# Editing a nanobody against 7,8-dihydroneopterin aldolase

A glutamate projects from a helix of 7,8-dihydroneopterin aldolase from *Brockia lithotrophica*, a negative charge among alanines and valines. This helix is the center of the target site for a 123-residue nanobody. All structures and binding changes here are computed, not measured.

Target: MDGRLDRFSGPGEGDAILLRGLLFYAHHGVRSEERVLGQRFRVDVELFLSLREAGKSDRLRDTLDYGEVYAVIAEVVERTQARLLEKIADTIALSVLRRFPKVEGLVVVLEKLSPPIPGAMESVGVRIVRTRQDFASELADSAASALPVAPSGDEIVPSEPLGRS

Starting binder: QVQLVETGGGLVQAGGSLRLSCVASGGTFLLVEMGWFRQAPGKERDFVAGIKLVLETIYYQDSVKGRFTISRDNAKNTVYLQMNSLKPEDTAVYYCKAGYYSLSGPIQREDVWGRGTLVTVSS

Structure prediction before any mutation:
Amino acid sequence: MDGRLDRFSGPGEGDAILLRGLLFYAHHGVRSEERVLGQRFRVDVELFLSLREAGKSDRLRDTLDYGEVYAVIAEVVERTQARLLEKIADTIALSVLRRFPKVEGLVVVLEKLSPPIPGAMESVGVRIVRTRQDFASELADSAASALPVAPSGDEIVPSEPLGRS
Amino acid sequence: QVQLVETGGGLVQAGGSLRLSCVASGGTFLLVEMGWFRQAPGKERDFVAGIKLVLETIYYQDSVKGRFTISRDNAKNTVYLQMNSLKPEDTAVYYCKAGYYSLSGPIQREDVWGRGTLVTVSS
């Protein structure tokens, strides 16, 4: 099935901006060592948008500022905490689509570089593909759900109050 | 380096309203959080309200829910705190705090405080 690729078949279809090998330290996971000690995560994204205008004009404003894309991804990965990689990858995709209207869709690859799994491996991860249609309700709703705050750093919004006993 | 300027403080009678503004400026940056804190004399600085701009979530301290509203104007890098039904215990210096990524040079997460603006609520 290539229904998603049909939207990208034509001049400029399939064009993408690549951010590869983004490294972060974060505390996502279900196991206590992951949530307390954290580990390194790697993110790769492919952002689908036409690059034809930028290729003709040589103007920076006709493409995306990859520094802004990096910052959006970093905010999600480093400043939230989730149990599942799928949730973080989905949040990255939604946040990028919200911030960068020119992006029609994206691929997100998110990997744990030190998974708590016995045996030799380099990583475990998820690869997702998302379009604006996948988030139609969320993109219409400006108050979408947030992940819990990460346990580190000086967050402006405080952590939940100490638990009621 | 990003600078924050708060405005809108002043003296108001109990039950009144004030609107605080916080404007971020200076260089090339992406704001990712903004919020308000307050410090009454002899007390520690307490969180009041905040917004996570990438995640689009808003948070309030319990004592101000329903009375205070935080909002933003992304075109002006500005966050507002509308304070209604003010009480004498709301008297404090109100500080804006922002989290941002500097986009000049290495991309780094930074935090910055404003100078504060005094709010006095008289009985």

Numbering is sequential along each chain and follows no antibody scheme. The glutamate is target E75, and all three binding loops reach it: CDR1 through V32, CDR2 through V54, and CDR3 through Y101 and R109. Each mutant is made from the running best and compared with it.

## 1. I107V

Does I107V impair binding of this binder to the target?

Yes, predicted binding is severely impaired. In CDR3, I107 rests against target G67 and Y70, and with valine no reliable binding position emerges. Valine is one carbon smaller, so the starting interface may depend on that extra reach. The edit is dropped.

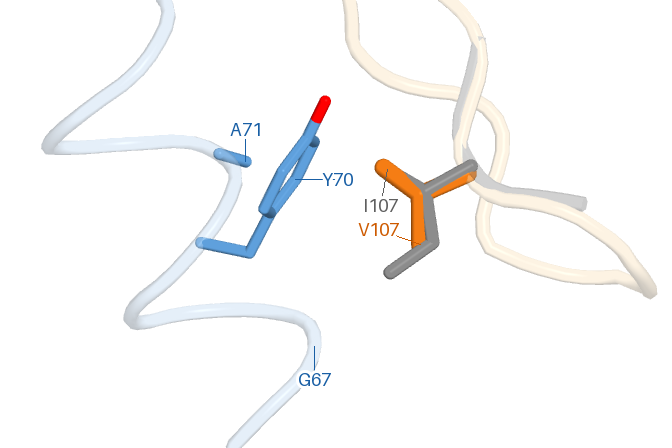
I107V laid onto the earlier pose, with the old side chain gray, the new one orange, and target G67, Y70 and A71 blue. In every panel, a dashed line is a polar contact in that particular model; the text goes by what most predictions agree on, which may be fewer bonds.

## 2. L30F

What is the consequence of L30F for target engagement?

Stronger engagement is predicted. In CDR1, L30 only grazes target E68, A71, V72 and R99, whereas phenylalanine settles against them. Binder Y101 also gains contact with target Y70. The larger ring probably fills space over the small nonpolar residues and the hydrocarbon stems of the charged ones. L30F joins the running best.

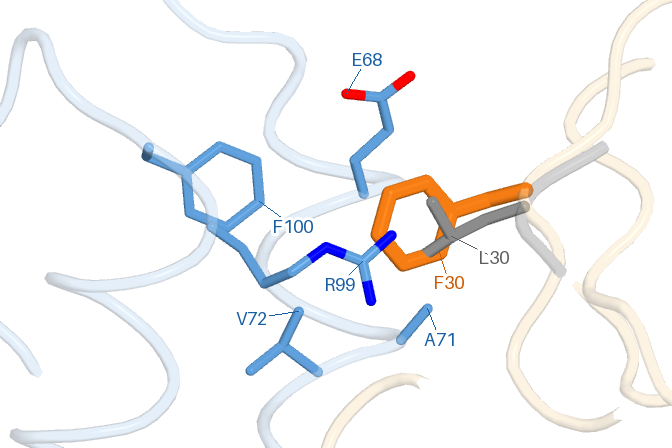
L30F beside target E68, A71, V72, R99 and F100.

## 3. I107V with F30

Does I107V improve binding to the target in this background?

No, it is predicted to be roughly neutral. Valine keeps target Y70 but loses G67, and the salt bridge from binder E56 to target R98 disappears. Since only F30 distinguishes this mutant from the first, the ring plausibly provides enough anchoring to tolerate the trim. I107 stays.

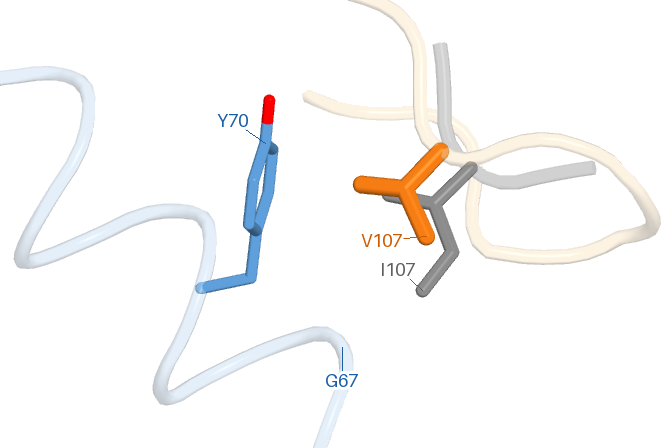
I107V beside target G67 and Y70.

## 4. Y101M

What does Y101M do to binding?

It impairs modelled binding. In CDR3, Y101 lies across target Y70, A71 and E75. Methionine retains only A71, and the binder shifts. A thin, flexible chain seems a poor substitute for a broad ring on this face of the helix. Y101 stays.

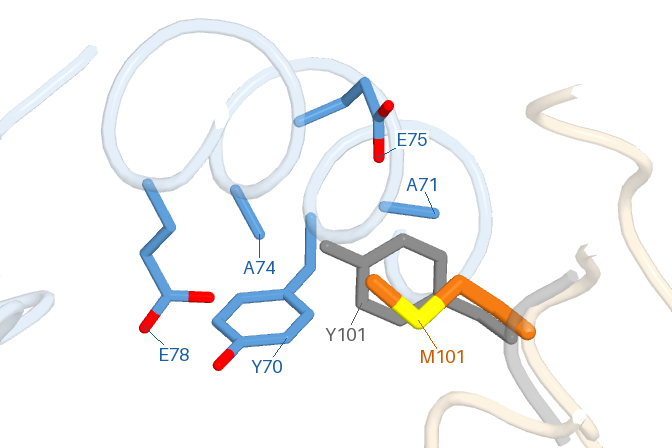
Y101M near target Y70, A71, A74 and E75.

## 5. K97H

Does K97H impair binding to the target?

No, predicted binding is left about intact. At the base of CDR3, K97 forms a salt bridge with target E160, while histidine touches target P158 instead. The binder shifts, bringing its F37 to P158 in place of F47, and its F47 and K52 to target I156. These new loop contacts may offset the lost charge pair. The edit is not kept.

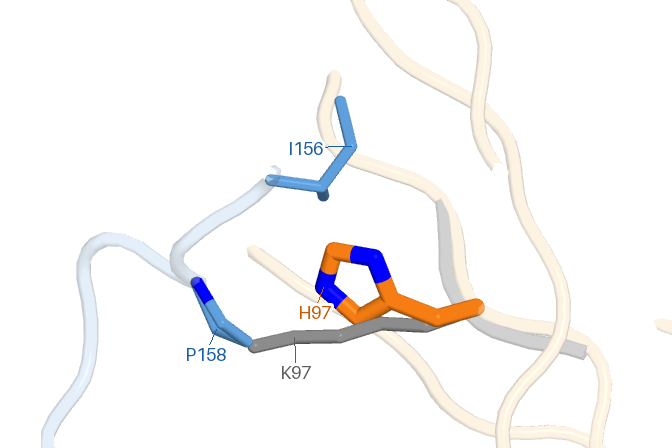
K97H near target I156 and P158, with the old binder laid onto the new pose.

## 6. V32A

What follows from V32A for target engagement?

Engagement is expected to strengthen. Both side chains at this CDR1 position touch target E75. With alanine, binder Y101 gains a hydrogen bond to E75, although it loses target Y70 and binder L103 loses target E68. The smaller residue may give the glutamate and tyrosine room to align. V32A is carried forward with L30F.

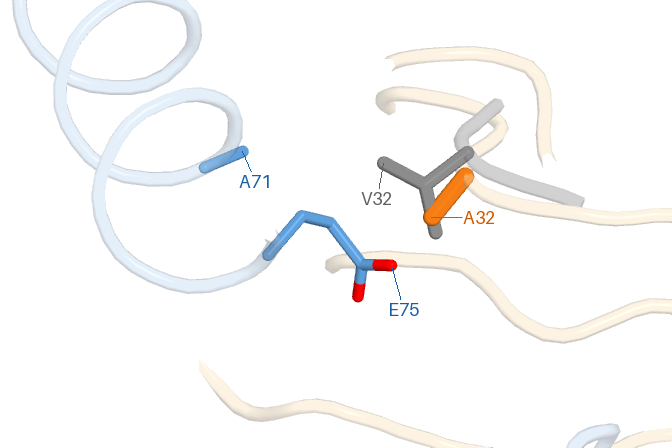
V32A beside target A71 and E75.

## 7. I107V with F30 and A32

Does I107V improve binding once A32 is present?

No, the prediction is again roughly neutral. Valine holds target Y70 and gives up G67, while binder T57 picks up target S145. This supports the idea that the extra carbon matters less once the interface is better supported elsewhere. The running best keeps I107.

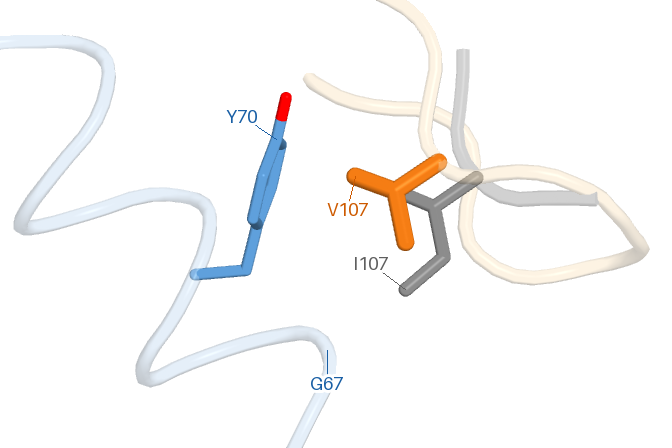
I107V with target G67 and Y70.

## 8. E33Y

What does E33Y do to the nanobody's binding?

It greatly impairs predicted binding. In the running best, E33 of CDR1 makes a salt bridge with target R79 and touches target L162. The tyrosine mutant cannot be placed with confidence. Lost charge, added bulk or both could be responsible. E33 stays.

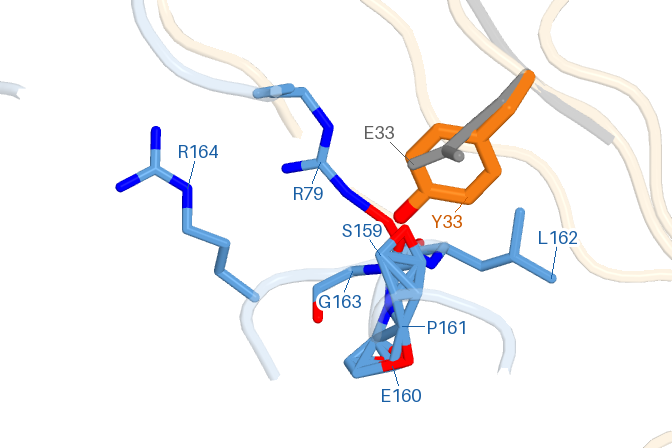
E33Y laid onto the earlier pose, near target R79, P161 and L162.

## 9. F30I

Does F30I impair binding to the target?

Yes, computed binding falls sharply. Isoleucine still meets target E68 and A71 but misses V72 and R99, which phenylalanine reaches. The binder shifts, and its E33 loses the salt bridge to target R79. Being nonpolar is apparently not enough here: like the original leucine, isoleucine lacks the ring's reach and flat face. F30 stays.

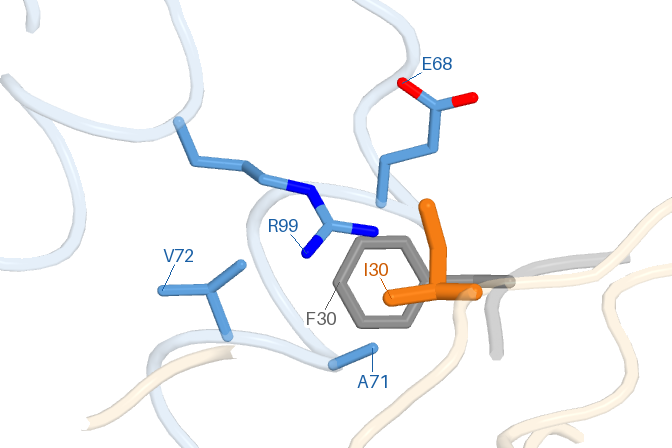
F30I beside target E68, A71, V72 and R99.

## 10. E33M

What is the consequence of E33M for target engagement?

Far weaker engagement is predicted. Where glutamate engages target R79 and L162, methionine leaves no dependable bound arrangement. Methionine is flexible and much nearer glutamate's size than tyrosine is, so losing the negative charge is the simplest explanation for both mutants. The edit is dropped.

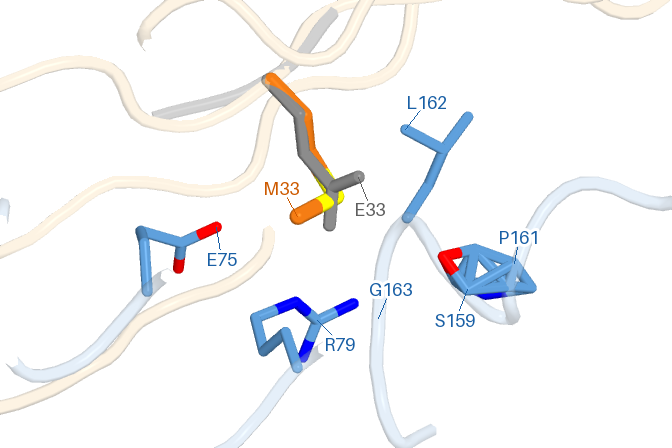
E33M laid onto the earlier pose, near target E75, R79 and L162.

## 11. K52Y

Does K52Y improve binding to the target?

No, it is roughly neutral in the prediction. In CDR2, K52 only brushes target R79. Tyrosine hydrogen-bonds to the side chain and backbone of target E75 and leans on both E75 and V157. As the binder shifts, its L103 and R109 gain contact with target E68 and E75, but its L55, Y101 and R109 lose packing against target T80, A74 and R79, respectively. Gains and losses seem to cancel, and K52 stays.

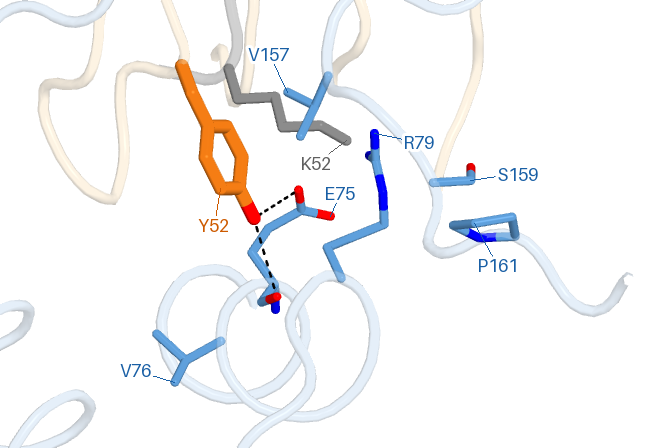
K52Y among target E75, V76, R79 and V157.

## 12. L103A

What does L103A do to binding?

It weakens predicted binding. In CDR3, L103 covers target G67, while alanine makes no lasting contact. Binder E33 also loses its salt bridge to target R79, and binder Y101 loses target A74. Glycine has no side chain, so the binder probably has to supply the bulk that closes the gap. L103 stays.

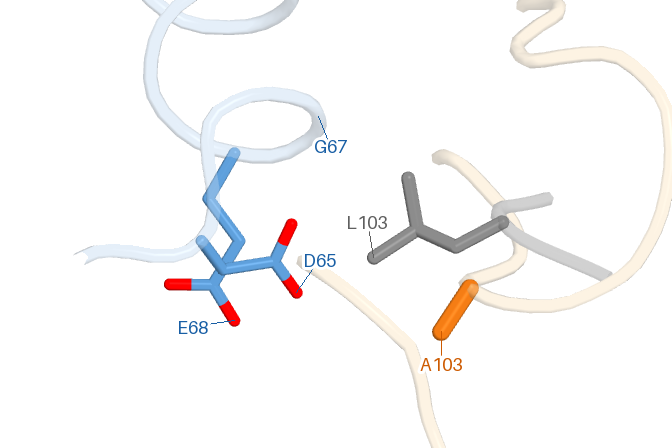
L103A near target D65, G67 and E68.

## 13. F30Y

Does F30Y impair binding to the target?

Yes, modelled binding is severely impaired. Phenylalanine fits against target E68, A71, V72 and R99, yet adding a hydroxyl leaves no convincing placement. The ring tip may have no spare room, or the hydroxyl may be buried without a partner. F30 stays.

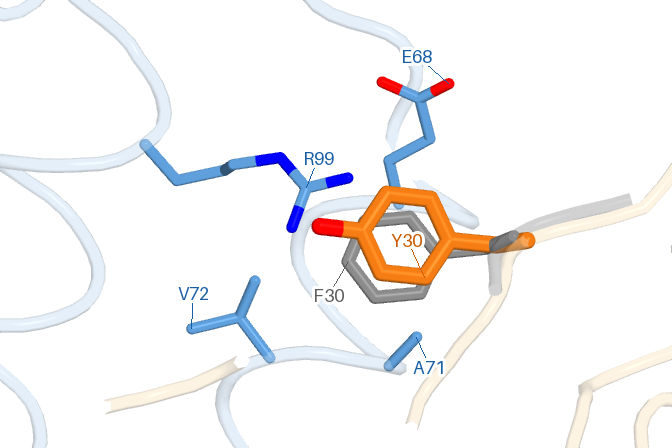
F30Y laid onto the earlier pose, beside target E68, A71, V72 and R99.

## 14. T57E

What follows from T57E for target engagement?

Stronger engagement is expected. Neither threonine nor glutamate at this CDR2 position touches the target consistently, so the contacts do not explain the gain. A longer-range charge effect or a change in loop shape is possible, but speculative. T57E joins the running best.

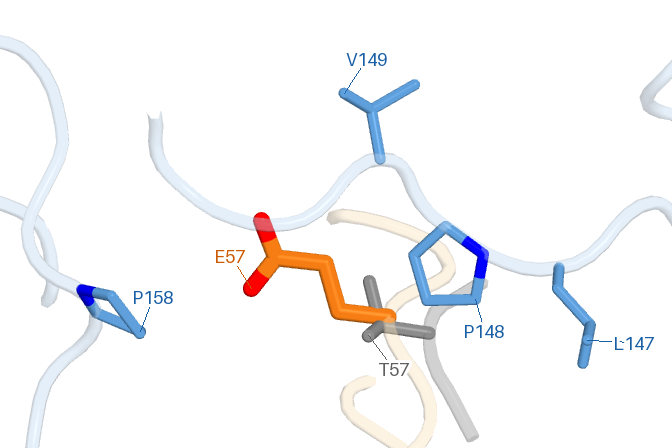
T57E with target L147, P148, V149 and P158.

## 15. F30E

Does F30E improve binding to the target?

No, it makes predicted binding far worse. Without the ring against target E68, A71, V72 and R99, no trustworthy complex emerges. Glutamate would put a charge beside nonpolar A71 and V72 and near acidic E68, a cost that R99 apparently cannot repay. The edit is dropped.

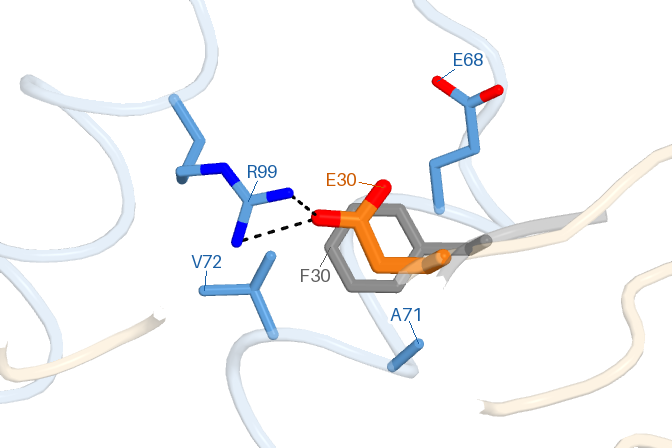
F30E beside target E68, A71, V72 and R99.

## 16. E56T

What does E56T do to the nanobody's binding?

It greatly impairs computed binding. In CDR2, E56 lies along target R98 and forms a salt bridge with it, while the threonine mutant has no reliable placement. That bridge also disappears in mutant 3 at little cost, so it is unlikely to be the whole explanation. Glutamate's length or overall charge may matter, or branched threonine may distort the loop. E56 stays.

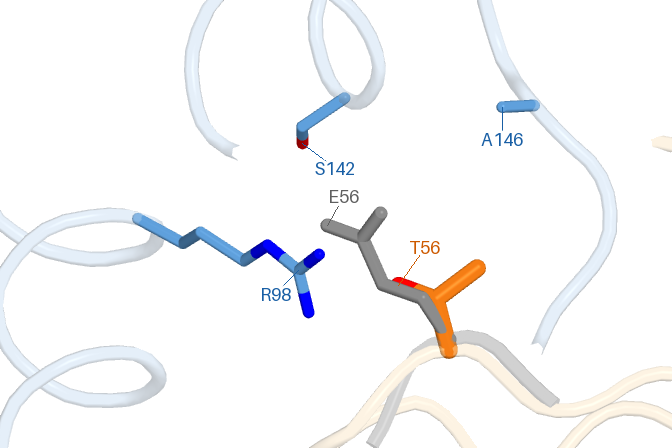
E56T laid onto the earlier pose, near target R98, S142 and A146.

## What this target wants from a binder

The overall best design carries L30F, V32A and T57E. It has a confidently modelled interface and is predicted to bind far better than the start.

Final binder: QVQLVETGGGLVQAGGSLRLSCVASGGTFFLAEMGWFRQAPGKERDFVAGIKLVLEEIYYQDSVKGRFTISRDNAKNTVYLQMNSLKPEDTAVYYCKAGYYSLSGPIQREDVWGRGTLVTVSS

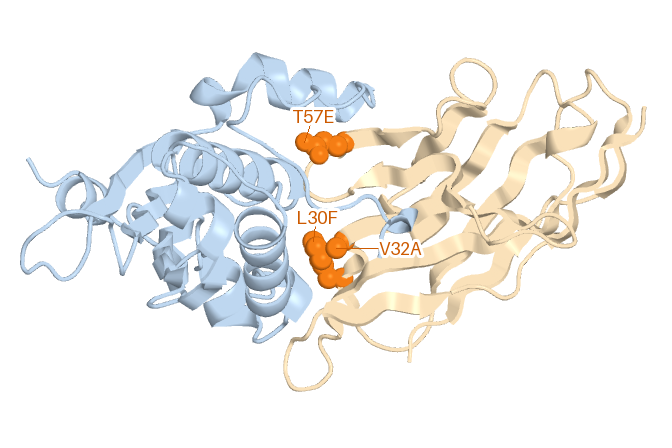
The final complex, with the target pale blue, the binder pale orange, and the side chains changed by L30F, V32A and T57E as orange spheres.

The predictions favor close-fitting, largely nonpolar cover for the target helix. Binder position 30 needs phenylalanine, among the residues tried, over target E68, A71, V72 and R99. Binder Y101 lays a ring across target A71 and A74 and hydrogen-bonds to target E75, with a small alanine favored at binder position 32. Binder L103 and I107 supply bulk over target G67, although valine at 107 is tolerated once F30 is present.

Around this core, the predictions favor binder glutamates at 33 and 56, facing target R79 and R98, and another at 57 for reasons the contacts leave open. Binder positions 52 and 97 accept tyrosine and histidine, respectively, without clear benefit.

They argue against shrinking binder F30 or making it polar, removing the ring of Y101, trimming L103 to alanine, and replacing E33 or E56 with the uncharged residues tried here.